# Redesigning a minibinder against a zinc uptake regulation protein

The target is a zinc uptake regulation protein from Streptosporangiaceae.

Target sequence: MEHRDVNELRARGMTATASRLLILRCLRSQPEPRSAGEIYTHLRSHGDRVGLTTVYRALATLTGTGLVHAFDRNGETAYRICGEDDHCHMVCRTCAAVTEVAVSALESVLVEGFRIEEIHGTCPSCRKE

Starting binder sequence: SPPMDVRVPVVFEKKVSDEEMELIQKEKTPKLAKAIAKALIEKFGGEITEEFINIEIEFKKKN

A model of the two together, with the target as the first chain:
Amino acid sequence: MEHRDVNELRARGMTATASRLLILRCLRSQPEPRSAGEIYTHLRSHGDRVGLTTVYRALATLTGTGLVHAFDRNGETAYRICGEDDHCHMVCRTCAAVTEVAVSALESVLVEGFRIEEIHGTCPSCRKE
Amino acid sequence: SPPMDVRVPVVFEKKVSDEEMELIQKEKTPKLAKAIAKALIEKFGGEITEEFINIEIEFKKKN
Repeated sequence: MEHRDVNELRARGMTATASRLLILRCLRSQPEPRSAGEIYTHLRSHGDRVGLTTVYRALATLTGTGLVHAFDRNGETAYRICGEDDHCHMVCRTCAAVTEVAVSALESVLVEGFRIEEIHGTCPSCRKE
Repeated sequence: SPPMDVRVPVVFEKKVSDEEMELIQKEKTPKLAKAIAKALIEKFGGEITEEFINIEIEFKKKN
């Protein structure tokens, strides 16, 4: 588990700092997107002494590399790790709902070095209105 | 109803020339659009069809 996170960080030219590893571990243990405050609270409840500013900085860095995705959840930014299931996320332009989209068939089309970011569109519910 | 317009940003994380990027885009765009449309139709289960999805692929270089 921790070796995978170290390898993924290094593949993106990043140092595997303790804070980055702790945040990735937290996000892997929780399937729902979590706010920076929720991540901070989780880390403190497990005895980790990471400051809130450090959590925000690490999340910004991890999001910038594509290891973590940031979503708007009812006016609050929430974060989720990008999993190995080769899926991406669609964000509705109208209601901001986040939908996981399984794109595992893209492995045969995506060559090394391509990464899909957030997909943006209008979900069927919002389209009908 | 209007078509479902879907914008798909794709980041290329390796350094390539503009000529290489253009060739890759030409080869990969139709395959990516088809795969993404299929995934969206499966996810939304019959609420949309291929005729009503417009996929726009935007290739970006990483900073």

Every structure and outcome here is a computer prediction, and none has been measured in an experiment.

## 1. What does proline do at position 13?

E13P replaces a binder loop residue that makes a backbone hydrogen bond with target G113 and a salt bridge with target R115. The calculation sees about no difference, so E13 stays. Proline touches target G113 and F114 but loses both bonds, which suggests they are dispensable.

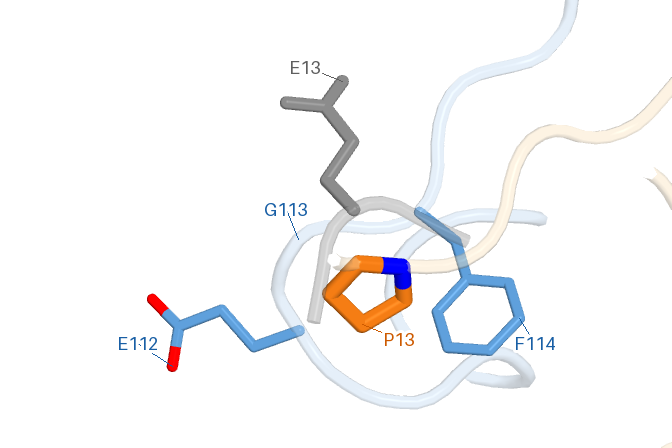
E13P is overlaid near target E112, G113 and F114, with the old side chain gray, the new one orange and target residues blue. The close-ups each come from a single predicted structure, whose polar contacts are dashed; the text counts only contacts that most of the models share.

## 2. How do V10D and K62Y fare together?

V10, in the binder's first strand, rests against target F114, while loop residue K62 has no lasting contact. The candidate is less likely to bind, by the model, and is dropped. No reliable pose emerges. A charge beside the phenylalanine ring is a plausible cause, though the mutations are not tested separately.

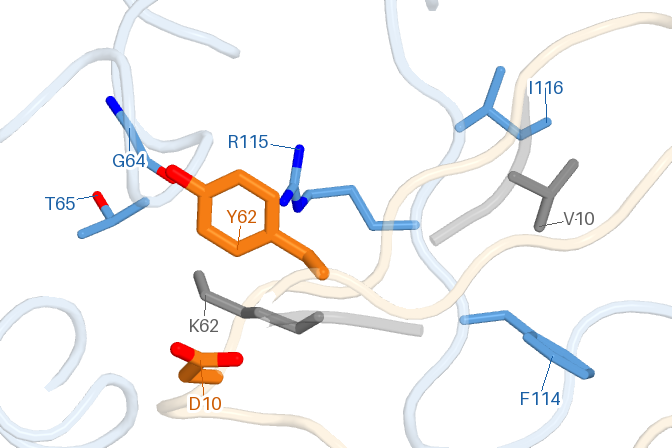
V10D and K62Y are overlaid with target G64, T65, F114, R115 and I116.

## 3. What follows from P9A and F59R?

Binder P9 pairs backbones with target E117 and touches E118, and F59, in the second strand, contacts target F114. This candidate underperforms in silico and is set aside. Its placement is uncertain. Arginine may disrupt the nonpolar cluster around F114, or alanine may loosen the strand.

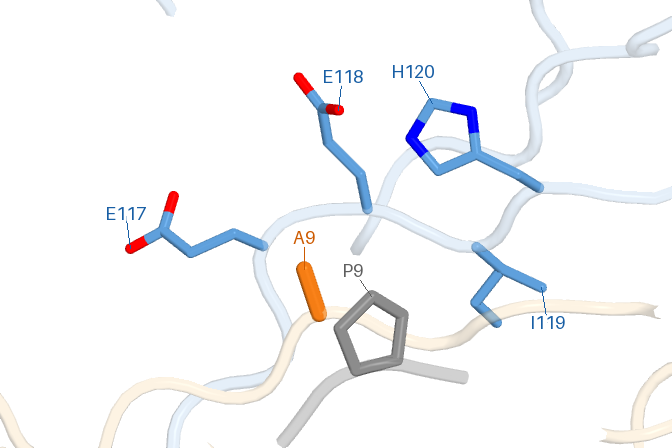
P9A is shown with target E117, E118, I119 and H120.

## 4. What about R7K with K31L?

R7 lies against target H120 and pairs with its backbone, while K31, on the binder's helix, touches target V109. The calculation favors the pair, which becomes the best design so far. K7 keeps only the backbone bond, and L31 still meets V109. Leucine probably suits that nonpolar neighbor better, but either mutation could be responsible.

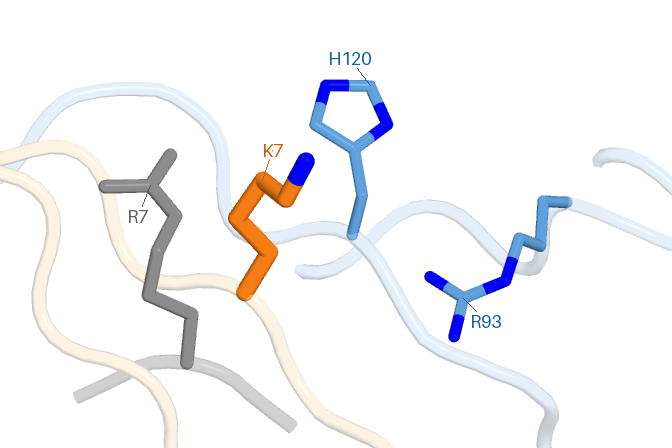
R7K is shown with target R93 and H120.

## 5. Do S1N and K43R change anything?

Binder S1 grazes target R127. Helix residue K43 contacts target T99 and hydrogen-bonds to the backbone of E100. The predicted result is about the same, and neither mutation is kept. Both new residues repeat the old contacts, as one might expect when one long, positive side chain replaces another at 43.

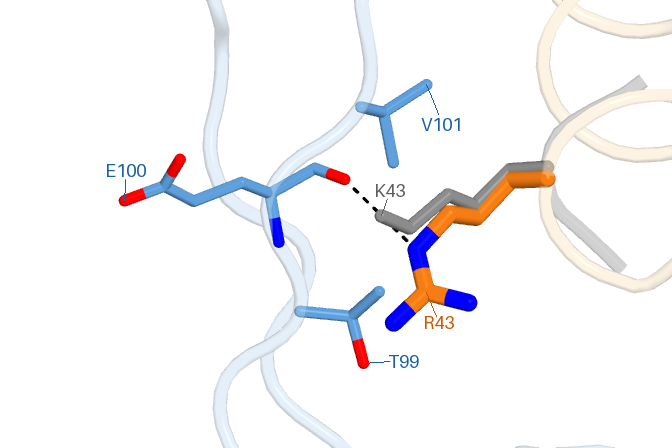
K43R is shown with target T99, E100 and V101.

## 6. Lysine or leucine at position 28?

K28L changes a binder helix residue that now leans on target F114. The candidate is more likely to bind, by the model, and is carried forward. L28 nestles against target L106, V109 and L110, while binder V16 picks up F114. Covering this greasy patch with an uncharged side chain likely explains the gain.

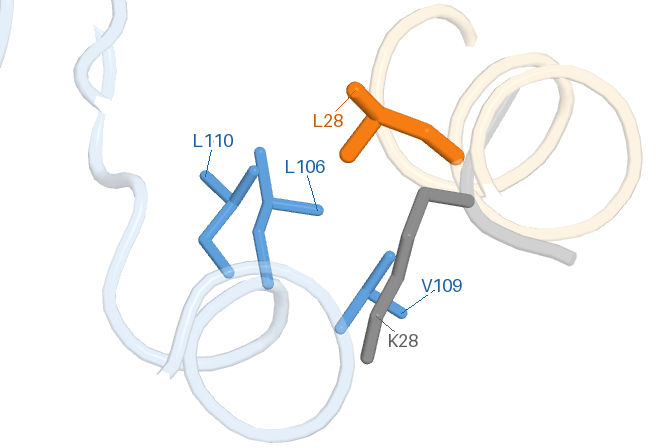
K28L is overlaid near target L106, V109 and L110.

## 7. How does methionine compare at position 44?

F44M replaces a ring on the binder's helix that sits against target C123 and P124. The calculation strongly disfavors it, so F44 stays. The model cannot place this binder with confidence. Aromatic rings stack well on proline, and a flexible methionine probably cannot supply that flat surface.

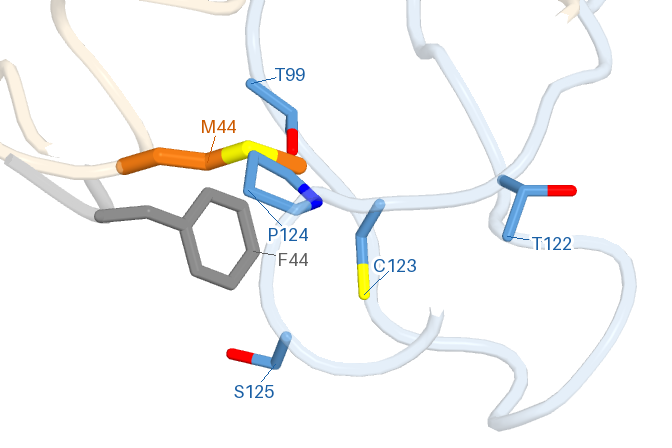
F44M is overlaid with target T99, T122, C123, P124 and S125.

## 8. What happens with V11I and L28N?

Binder V11 pairs backbones with target R115 and touches E117, while L28 covers target L106, V109 and L110. The candidate underperforms in silico and is discarded. I11 preserves valine's contacts, but N28 leaves the patch for target F114, making the polar asparagine the likelier cause.

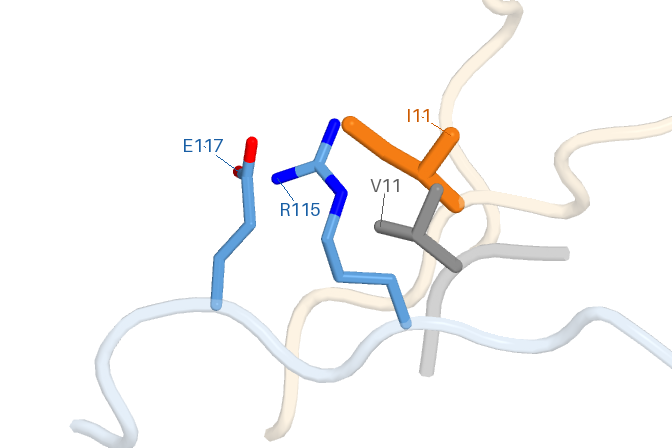
V11I is shown with target R115 and E117.

## 9. What comes of P2I, P9K and I48D?

Binder P2 makes a backbone hydrogen bond to target R127, P9 pairs with target E117, and loop residue I48 touches target P124. By the model, this candidate is far less likely to bind, and it is dropped. The pose shifts. I2 and K9 keep their backbone bonds, but D48 loses steady contact, so removing nonpolar cover from P124 may be part of the cost.

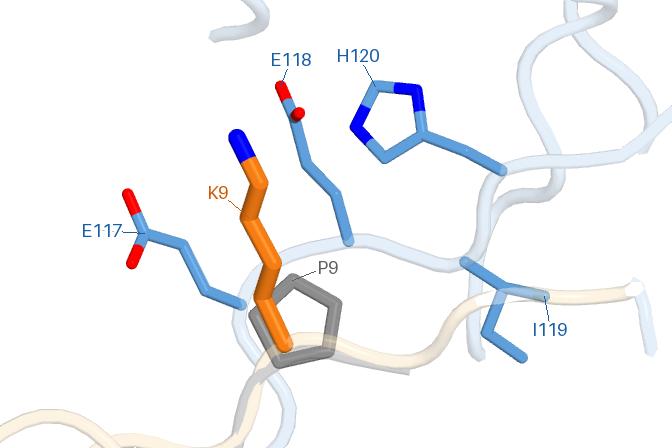
P9K is shown with target E117, E118, I119 and H120.

## 10. Where do P3S and A39I lead?

Binder P3 only brushes target R127, and helix residue A39 sits against target V101. The calculation disfavors the pair, and neither is kept. S3 and I39 have the same partners, but binder V16, E27 and L28 each lose a contact. The bulkier isoleucine may be nudging the helix aside.

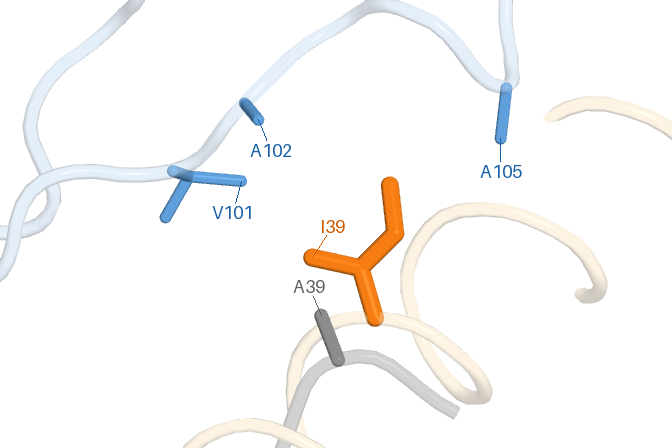
A39I is overlaid near target V101, A102 and A105.

## 11. How does the binder respond to L28E and A39G?

L28 covers the patch around target L110, and A39 meets target V101. The candidate underperforms in silico and is left behind. E28 hydrogen-bonds to target S108 but loses L106 and V109, while G39 scarcely reaches V101. The new bond apparently cannot repay the lost packing, and glycine may also weaken the helix.

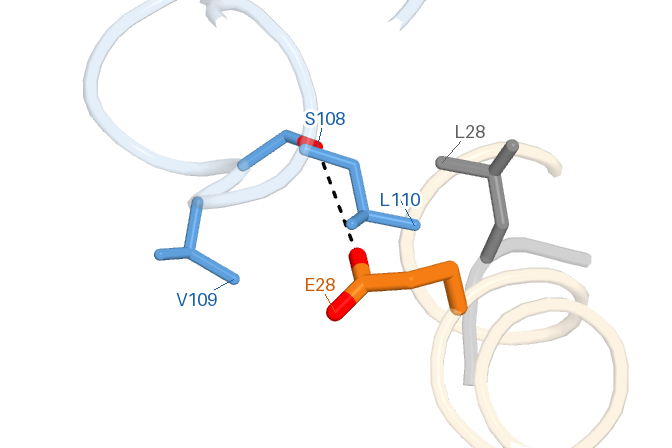
L28E is overlaid near target S108, V109 and L110.

## 12. What does a hydroxyl do at position 12?

F12Y alters a binder strand residue lying against target F114. It is less likely to bind, by the model, so F12 remains. Tyrosine still touches F114, but binder V16 no longer does, and other contacts reshuffle. The hydroxyl may disturb this nonpolar cluster, though the contacts give no clear explanation.

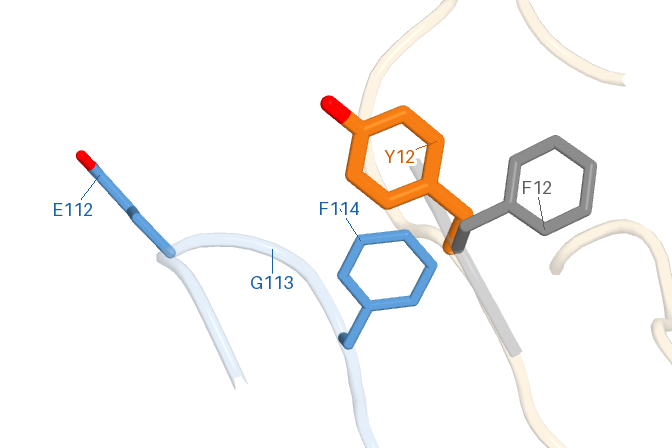
F12Y is shown with target E112, G113 and F114.

## 13. Does the charge at position 5 matter?

D5N neutralizes a binder strand residue that has a backbone hydrogen bond to target R93. The candidate performs about equally in silico, and D5 is retained. N5 only skims target R93 and H120 through T122, so neither the charge nor that bond seems important.

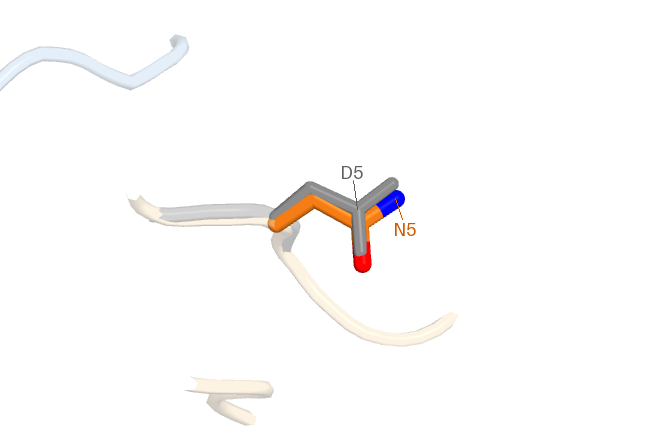
D5N is shown with no target residue close enough to draw.

## 14. What do V6H, L40Y and F44Y do together?

Binder V6 lightly touches target M90, I119 and H120, while L40 contacts target P124 and F44 contacts both C123 and P124. The calculation favors this candidate, now the best design so far. H6 settles against target M90, I119 and G121. Y40 spans M90, C123 and P124 and hydrogen-bonds to the backbone of T122, while Y44 keeps the old ring's contacts. Larger rings probably fill this region better, though no single mutation can take the credit.

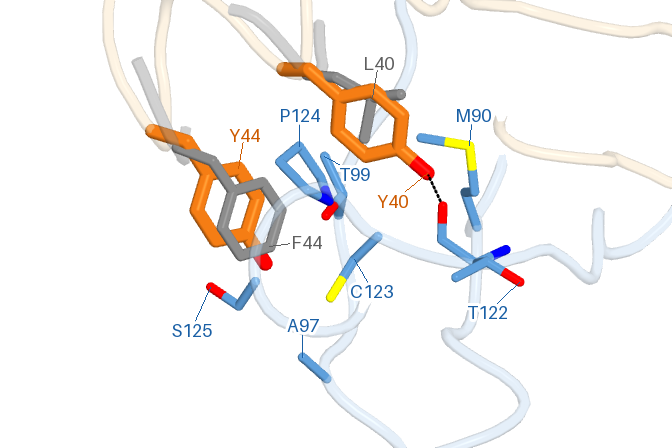
L40Y and F44Y are shown with target M90, A97, T99, T122, C123, P124 and S125.

## 15. What does A39I do alone?

Binder A39 still faces target V101. With isoleucine there, the candidate underperforms in silico, so alanine stays. I39 reaches no new partner, binder L28 loses target L110, and hydrogen bonds rearrange nearby. Together with the glycine candidate, this suggests that alanine is about the right size for the gap.

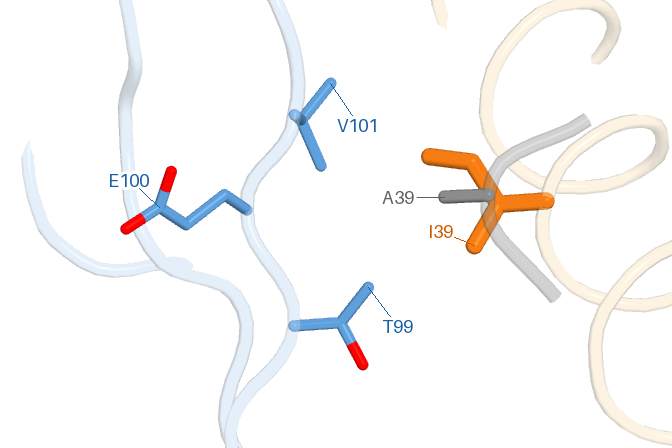
A39I is shown with target T99, E100 and V101.

## 16. How do L28E, I36K and F52Y combine?

On the binder's helix, L28 contacts target L106 and L110, and I36 contacts target M90. Loop residue F52 grazes target R127. The candidate is heavily disfavored by the calculation and is discarded. No dependable pose is found. Two charges placed against nonpolar surfaces are the likely reason, although their separate effects are unknown.

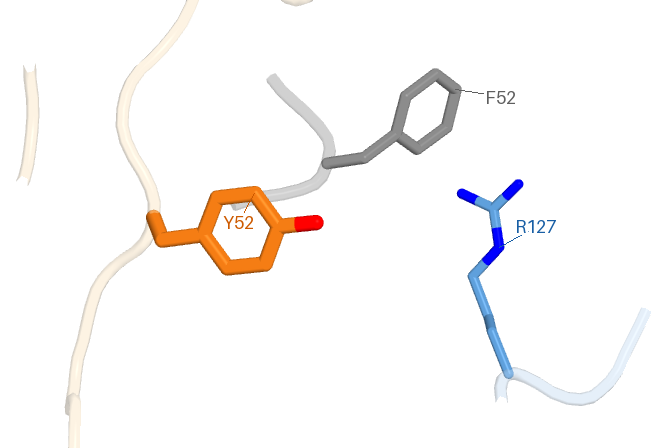
F52Y is overlaid with target R127.

## 17. What does K43R do by itself?

Binder K43 now hydrogen-bonds to the backbone of target V98 and touches T99. The model finds arginine about as likely to bind, so lysine remains. R43 keeps both contacts and adds a hydrogen bond to T99, while binder Y40 loses its bond to target T122. Either positive residue appears to serve.

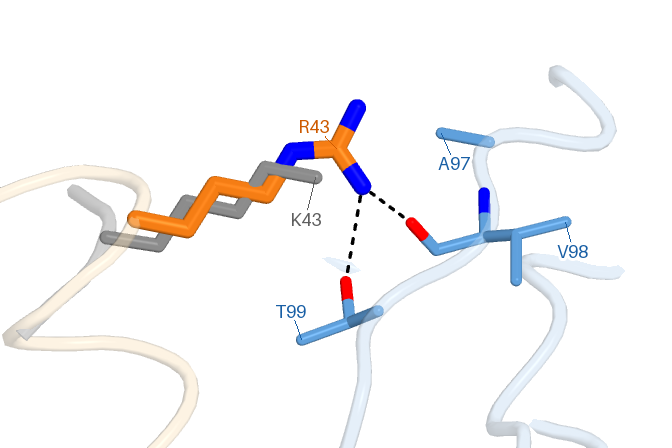
K43R is shown with target A97, V98 and T99.

## 18. What is the effect of A35E and F52E?

Binder helix residue A35 hardly reaches target V101 and A102, and F52 makes only slight contact with target R127. The candidate outperforms the best design so far in silico and replaces it. E35 rests against target A105, and E52 forms a salt bridge with R127. Longer reach and complementary charge may both help, but their shares cannot be separated.

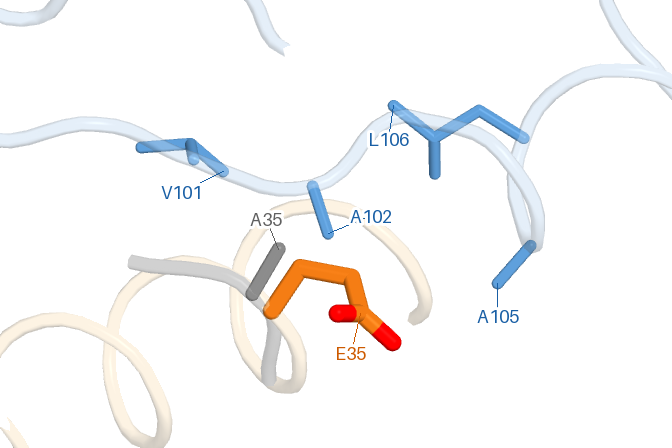
A35E is shown with target V101, A102, A105 and L106.

## What does this target want from a binder?

The best design overall is candidate 18, which carries V6H, R7K, K28L, K31L, A35E, L40Y, F44Y and F52E. By the model, it is far more likely to bind than the starting design, and its predicted interface is confident.

Final binder sequence: SPPMDHKVPVVFEKKVSDEEMELIQKELTPLLAKEIAKAYIEKYGGEITEEEINIEIEFKKKN

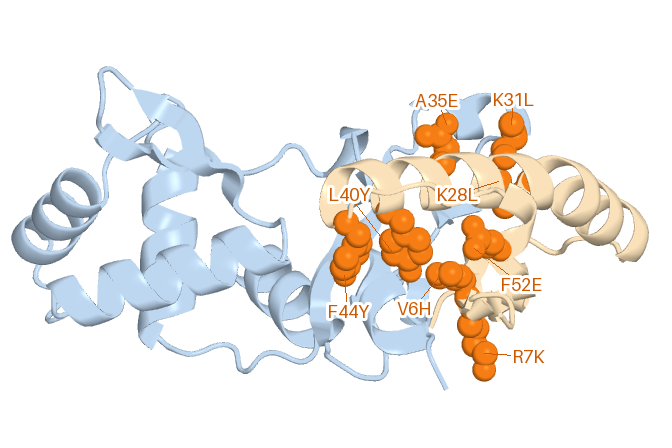
The final complex shows the target in pale blue and the binder in pale orange, with side chains that differ from the start as orange spheres.

The predictions favor a binder strand whose positions 5, 7, 9 and 11 pair backbones with target T122, H120, E117 and R115. Beside it, they favor nonpolar cover: binder V10, F12, V16 and I24 around target F114, and leucines at 28, 31 and 32 on the target's L106, V109 and L110 patch.

Further along, the favored design has H6, I36 and Y40 on target M90, a small alanine at 39 against target V101, and aromatic rings at 40 and 44, joined by I48, on target P124. Charges fit at the edges, where binder E52 meets target R127, K60 meets target E117, and position 43 accepts lysine or arginine.

The clearest things to avoid, each disfavored on its own, are methionine at 44, isoleucine at 39 and tyrosine at 12. Candidates that put polar or charged residues at 10, 28, 36, 48 or 59 in place of nonpolar ones are also disfavored, though always alongside other mutations.